A minibinder against a Blautia response regulator

The starting design was a helical minibinder of 69 residues, modelled with its second helix lying across the surface of a response regulator from Blautia, or possibly one domain of that protein. Every structure and outcome described here came from computational prediction, and no binding was measured.

Target sequence: MIAALYDENAGERRQLADYLKQCGREELRTVKVIPFESHVEFCKAVRDRVENFDLLVVAQDGTFSLEVMDMLRQYTTEMKIFWFSDLDFSVRSYSYGTLWFGKKPVDLQAMRKAFKRVIQCECLPKTGL

Starting binder sequence: GKSAKENLEELEEKVIKYGIKQEGQEEKRNDAFFALFILRRLSPPLQKKYLKEFEKNPEEAIEKLKKLV

Predicted complex (target, then binder):
């Protein structure tokens, strides 16, 4: 499993990466986390399919994350996306088709709940059921 | 009858409205996100089926959608 993780906060980015790897171990998955501190590099990596990403994690604080979510929506309709924010975007997140939205702070138990949704989706066909 | 696009849009609206009403219940709200993620990937006949299921009982319809995976 390959996850792209965007968060400009280096400490939080490391913590979230560690949580993803731990959740992977608990679900018998190896999770490779590719960290991004730049929205330009993150969005380019997703747009250009530089990796076969299974999960996108957007954890950037503030309203700028809305611009990132707008760009991601233009690039993909099928990607599993976690959105974590210091702001309550729970209503707005419906328009972006996220798999999970969470208000910060994000602890390991919150990541476990979100990660189980990725495991549940592994059986979903990319075409209609 | 309604088009496949109209059925999907109506189902999406109902799921979103349900999710918004789950004030203070993050997990139930994320169940609605998950249901929305699933229903967008269903064939048009299944979307129409779940529109009717959701009209009858939103919570039951969401649980059925979750069990498809």

Along that second helix, the binder's Phe33, Phe34 and Phe37 covered a largely nonpolar stretch of the target, running from Tyr94 past Leu99 to Cys121 and Leu124. The binder's Asn30 hydrogen bonded to the backbone of the target's Phe101, and its Glu27, Asp31 and Arg41 formed salt bridges with the target's Lys113, Arg117 and Glu78, respectively. Its first helix reached the target's Val91 and Tyr94, while its C-terminal end rested near the target's Gln120, Leu124 and Leu129. Each variant was made from the best design so far and compared with it, and all swaps were in the binder.

The first variant changed phenylalanine 37 to asparagine and was predicted to bind more weakly. The phenyl ring had lain against the target's Lys80, Leu99, Cys121 and Leu124. The variant could not be placed reliably on the target, so its contacts are unknown, but a short polar amide is probably a poor substitute on such a greasy patch. Phe37 stayed.

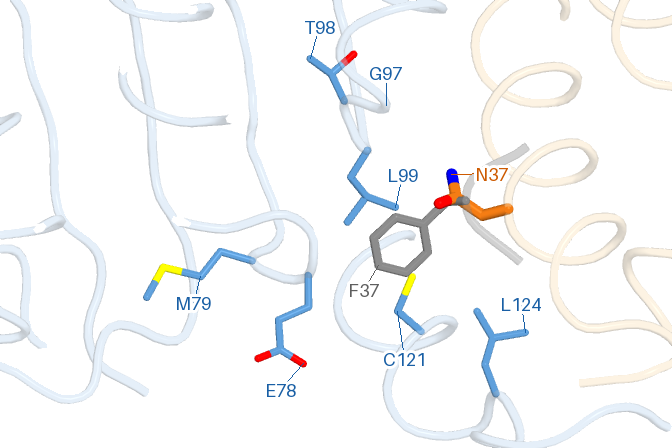
Phenylalanine 37 to asparagine near the target's Leu99, Cys121 and Leu124, with the old side chain in gray, the new one in orange and target residues in blue. Throughout, dashed lines are the polar contacts of just the one model drawn; the discussion ignores those that don't recur across predictions.

Glutamate 27 to tryptophan, together with arginine 41 to serine, was strongly disfavored by the calculation. Glu27 had paired with the target's Lys113, and Arg41 had engaged both the carboxylate and the backbone of the target's Glu78. No dependable model of the complex emerged. Losing charge pairs at both ends of the helix may have hurt, as may the bulk of the tryptophan, but the two swaps could not be separated and neither was kept.

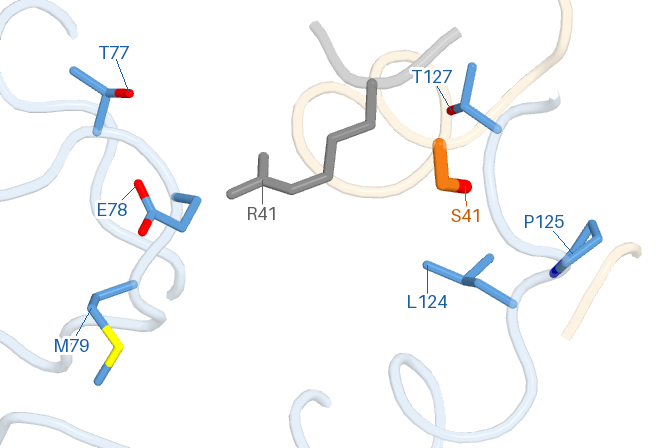
Arginine 41 to serine, with the target's Thr77, Glu78, Met79 and Leu124.

For isoleucine 16 to valine with aspartate 31 to tyrosine, the predicted effect was negative. Ile16, on the first helix, had leaned on the target's Tyr94, and Asp31 had been the partner of the target's Arg117. Valine has less reach and tyrosine lacks the charge, so either could have contributed. The binder's position became uncertain, and the pair was dropped.

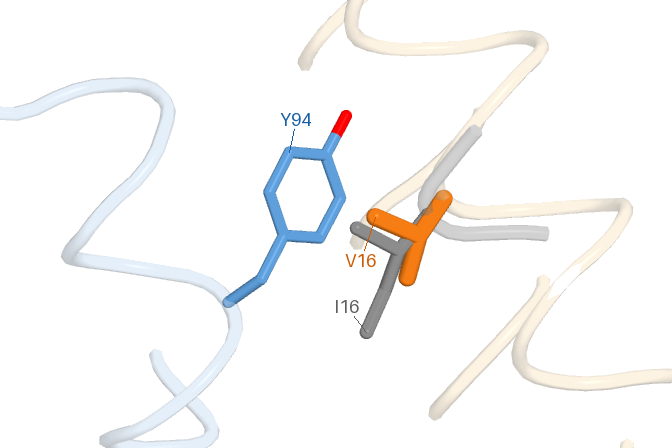
Isoleucine 16 to valine beside the target's Tyr94.

Phenylalanine 37 to tryptophan was disfavored by the calculation, and the starting design remained the best so far. The swap preserved an aromatic ring at the patch around the target's Leu99 and Cys121, yet gave no trustworthy binding geometry. Taken with the asparagine result, this suggested that size mattered here as well as hydrophobicity, the indole perhaps being too broad for the space.

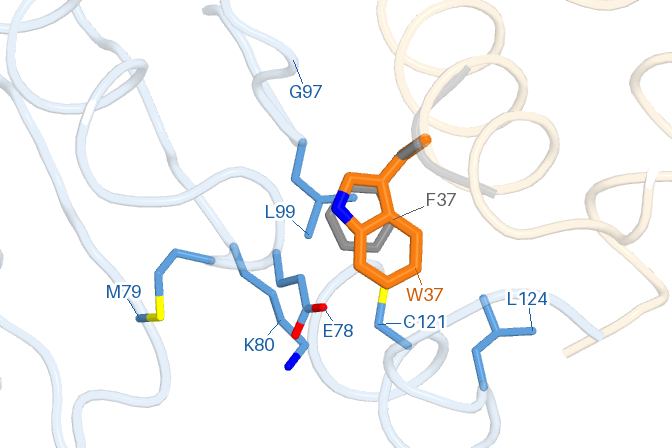
Phenylalanine 37 to tryptophan among the target's Lys80, Leu99, Cys121 and Leu124.

A variant combining isoleucine 16 to tyrosine and leucine 68 to tyrosine was predicted to bind more weakly and was set aside. The original side chains had touched the target's Tyr94 and Leu129, respectively, from the helices flanking the central one. Larger, partly polar rings might have crowded either contact or disturbed the binder's own packing, though the model was too uncertain to tell.

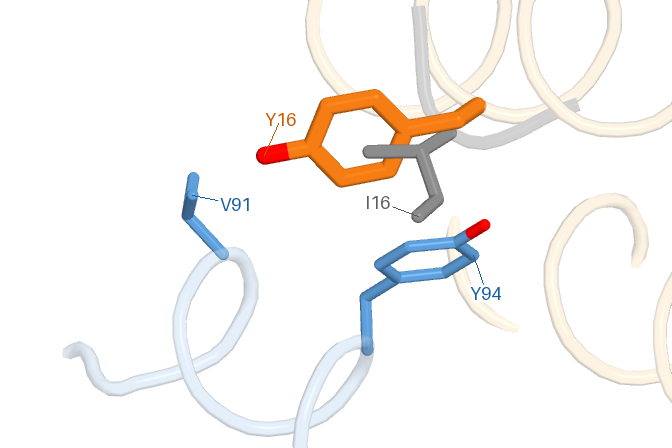
Isoleucine 16 to tyrosine near the target's Val91 and Tyr94.

Asparagine 30 to glutamine left predicted binding essentially unchanged. Like the asparagine, the glutamine lay against the target's Trp100 and hydrogen bonded to the backbone of Phe101, although a bond from the binder's main chain to the target's Arg117 was no longer seen. The amide apparently did much the same job on a longer arm, and Asn30 was retained.

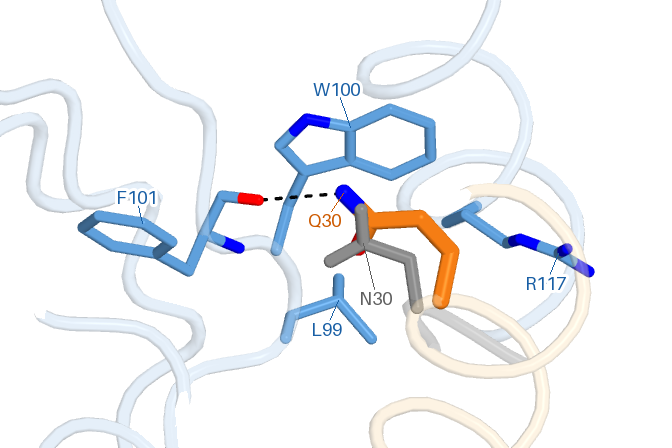
Asparagine 30 to glutamine, with the target's Trp100, Phe101 and Arg117.

The calculation neither favored nor disfavored phenylalanine 37 to methionine. Of the ring's former partners on the target, methionine kept only Leu99. The binder's Glu26 and Glu27 gained packing against the target's Gly102 and Lys113, while its Arg29, Ala32 and Phe33 gave up contacts with the target's Ser90, Tyr94 and Ser93. A flexible nonpolar chain of moderate size seemed able to adapt where asparagine and tryptophan had not, but it brought no advantage and was not adopted.

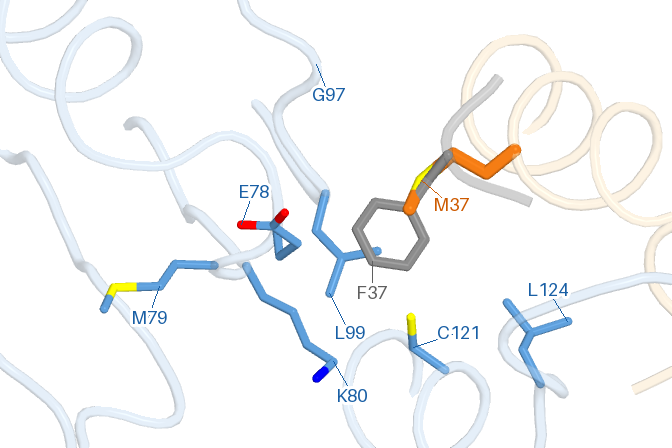
Phenylalanine 37 to methionine near the target's Lys80, Leu99, Cys121 and Leu124.

Changing isoleucine 20 to histidine had a negative predicted effect. Ile20 had made a simple hydrocarbon contact between the first helix and the target's Val91. With histidine, the calculation found no convincing way to seat the binder. A polar imidazole is plausibly a poor neighbour for a valine, and the isoleucine was left in place.

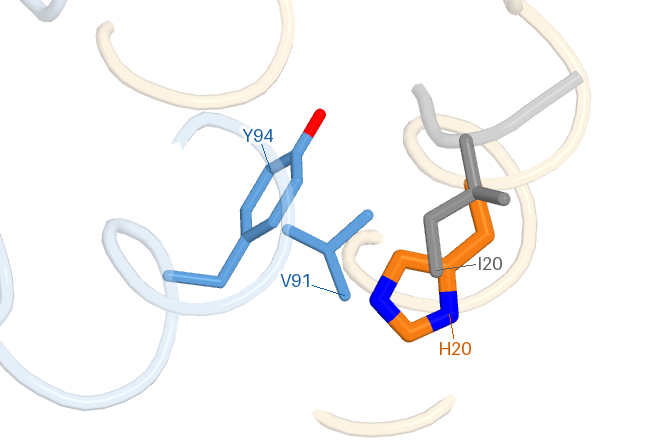
Isoleucine 20 to histidine beside the target's Val91 and Tyr94.

Phenylalanine 34 to tyrosine, paired with leucine 46 to isoleucine, was predicted to bind more weakly. Phe34 had been nestled among the target's Leu99, Arg117, Gln120 and Cys121, whereas Leu46, on the third helix, only grazed the target's Leu129. The new complex was poorly defined. An added hydroxyl could have been hard to accommodate, but a branched isoleucine can also upset a helix, so the cause stayed open. Both swaps were discarded.

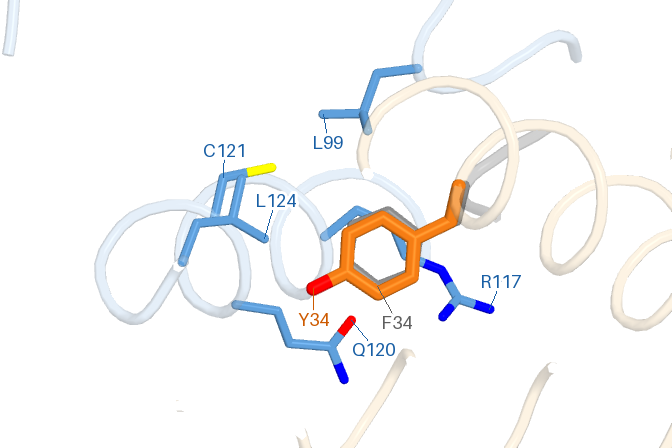
Phenylalanine 34 to tyrosine among the target's Leu99, Arg117, Gln120 and Cys121.

Asparagine 30 to leucine was disfavored by the calculation and went no further. Leucine is close to asparagine in shape, but its side chain cannot hydrogen bond to the backbone of the target's Phe101. There was no reliable complex to inspect. Since glutamine had been tolerated, the likeliest reading was that this strand of the target needed a polar partner.

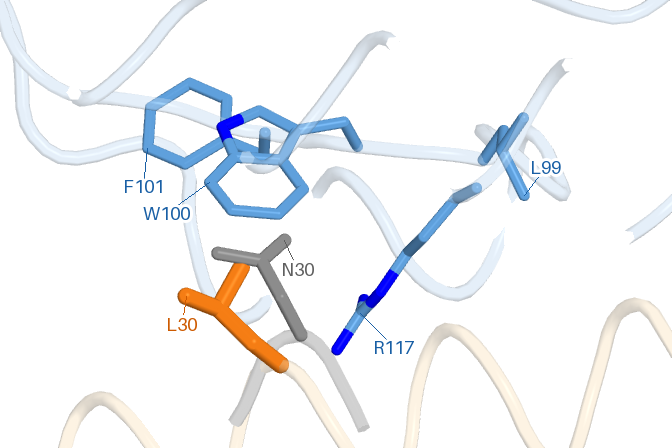
Asparagine 30 to leucine next to the target's Trp100 and Phe101.

With phenylalanine 33 to leucine, the binder was predicted to bind much more tightly. The ring had contacted the target's Ser90, Ser93, Tyr94 and Phe101, and the leucine kept Ser93 and Tyr94 while reaching Trp100. The binder's Arg41 lost its salt bridge with the target's Glu78, so that pairing appeared dispensable here. A smaller side chain may have let the helix settle more comfortably between the target's helix and strand, although the contacts alone did not explain so large a gain. This became the best design so far.

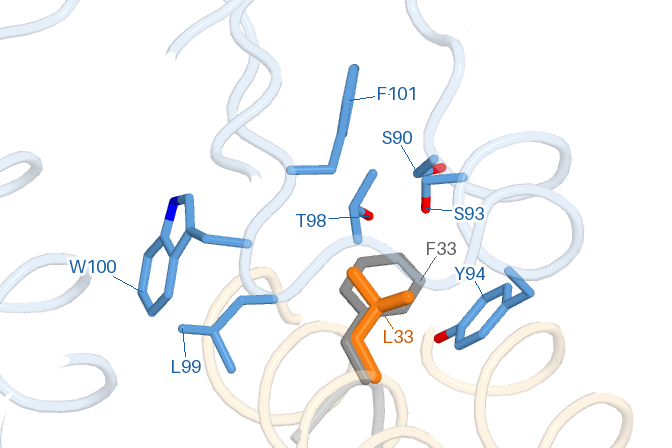
Phenylalanine 33 to leucine among the target's Ser90, Ser93, Tyr94, Trp100 and Phe101.

On the Leu33 design, glutamate 26 to arginine with phenylalanine 34 to threonine had a negative predicted effect. Glu26 had only brushed the target from Trp100 to Lys103, and the arginine found no lasting partner. Thr34 still touched the target's Leu99 and Arg117, adding hydrogen bonds to the backbone of the former and to the latter, but no longer packed against Gln120 or Cys121. The binder's Ile38 and Lys66 picked up contacts in that area, while its Arg29, Leu36 and Leu42 lost packing elsewhere. Polar bonds may not have repaid the loss of the ring, though the charge reversal could also have counted. Neither swap was carried forward.

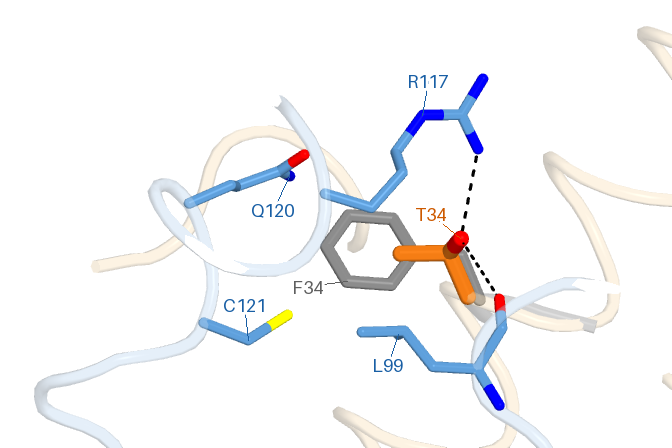
Phenylalanine 34 to threonine, with the target's Leu99, Arg117, Gln120 and Cys121.

Asparagine 30 to glutamine, now made alongside Leu33, was favored by the calculation. As before, the glutamine kept the contact with the target's Trp100 and the bond to the Phe101 backbone, and the main-chain bond to Arg117 dropped out. This time the binder's Arg29 also gained a hydrogen bond to the backbone of the target's Phe101. Positions 30 and 33 are about a helical turn apart, so the leucine may have made room for the longer amide, which would explain why a previously neutral swap now helped. Gln30 joined Leu33 in the best design so far.

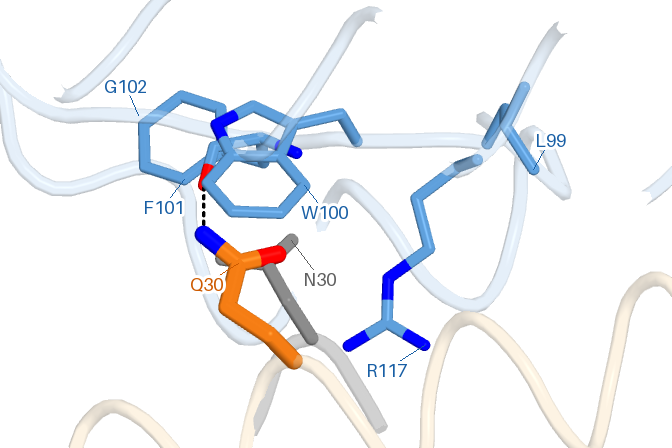
Asparagine 30 to glutamine near the target's Trp100, Phe101, Gly102 and Arg117.

Arginine 29 to glycine with alanine 32 to valine made no appreciable difference to predicted binding. Arg29 had packed against the target's Ser90 and hydrogen bonded with Tyr94 and Phe101, whereas glycine only skimmed Tyr94. Val32 rested on that tyrosine as the alanine had. The binder's Glu23 and Arg40 found the target's Val91 and the Tyr94 backbone, respectively, while its Leu33 slipped away from the target's Thr98 and Leu99. Gains and losses may have cancelled, and the pair was not taken up.

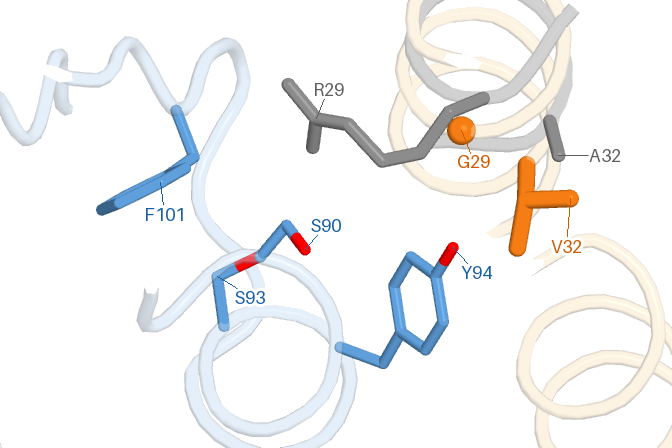
Arginine 29 to glycine and alanine 32 to valine, with the target's Ser90, Ser93, Tyr94 and Phe101.

The predicted effect of tyrosine 50 to phenylalanine was neutral. Neither side chain, on the binder's third helix, made persistent contact with the target, so removing the hydroxyl presumably left the interface undisturbed. Tyr50 was kept.

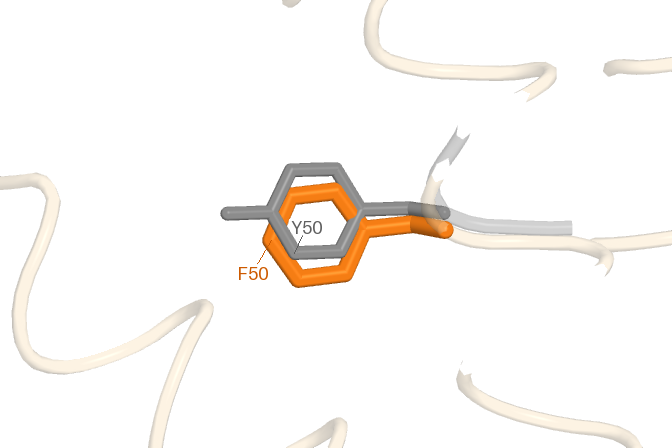
Tyrosine 50 to phenylalanine, with no target residue near enough to be drawn.

A variant with glutamine 22 to tyrosine and glutamate 23 to isoleucine was predicted to bind more tightly. Position 22, at the end of the first helix, stayed clear of the target with either side chain. In the adjoining loop, Glu23 had lacked a stable partner, but Ile23 packed against the target's Ser90 and Val91. Extending the nonpolar cover over that valine is an attractive explanation, although the swaps were not tested apart and the tyrosine may have contributed. Both were kept.

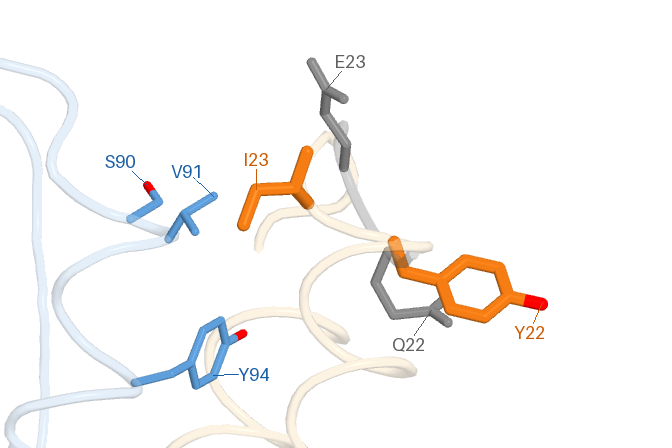
Glutamate 23 to isoleucine and glutamine 22 to tyrosine, with the target's Ser90, Val91 and Tyr94.

That variant was the best overall, differing from the start by Tyr22, Ile23, Gln30 and Leu33. It was predicted to bind far more tightly than the starting design, and its interface was modelled with confidence.

Final binder sequence: GKSAKENLEELEEKVIKYGIKYIGQEEKRQDALFALFILRRLSPPLQKKYLKEFEKNPEEAIEKLKKLV

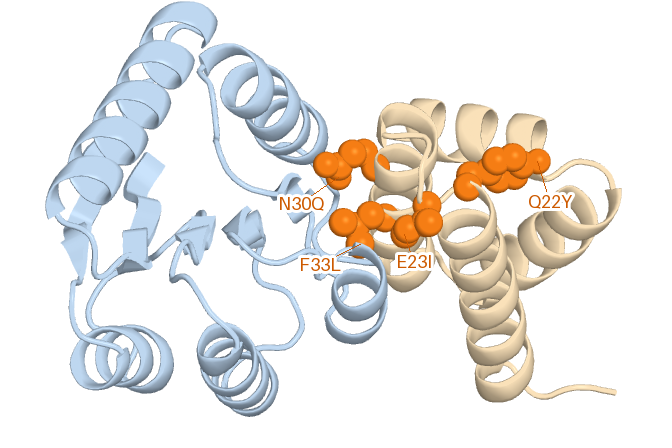
The whole final complex, with the target in pale blue, the binder in pale orange and the side chains that differ from the start as orange spheres.

Against this target, the predictions favor a central helix with well-sized nonpolar side chains. Leucine is preferred to phenylalanine at binder position 33, between the target's Tyr94 and Trp100. Position 37, over the target's Leu99 and Cys121, suits phenylalanine or methionine, while asparagine and tryptophan are best avoided. Phenylalanine remains the safest choice at 34, though its replacements were only tried with other swaps. Position 30 calls for an amide that can bond to the target's Phe101 backbone, preferably glutamine once Leu33 is present, and leucine is disfavored there.

Around that core, the predictions favor aliphatic cover for the target's Val91 and Tyr94, supplied by the binder's Ile16, Ile20 and probably Ile23, with histidine to be avoided at 20. The binder's Asp31 and Arg41 still met the target's Arg117 and Glu78 in the final model, and variants that replaced them were disfavored, though always alongside a second swap. The calculation appears to reward fit more than bulk, and what it favors at one position can depend on the neighbours.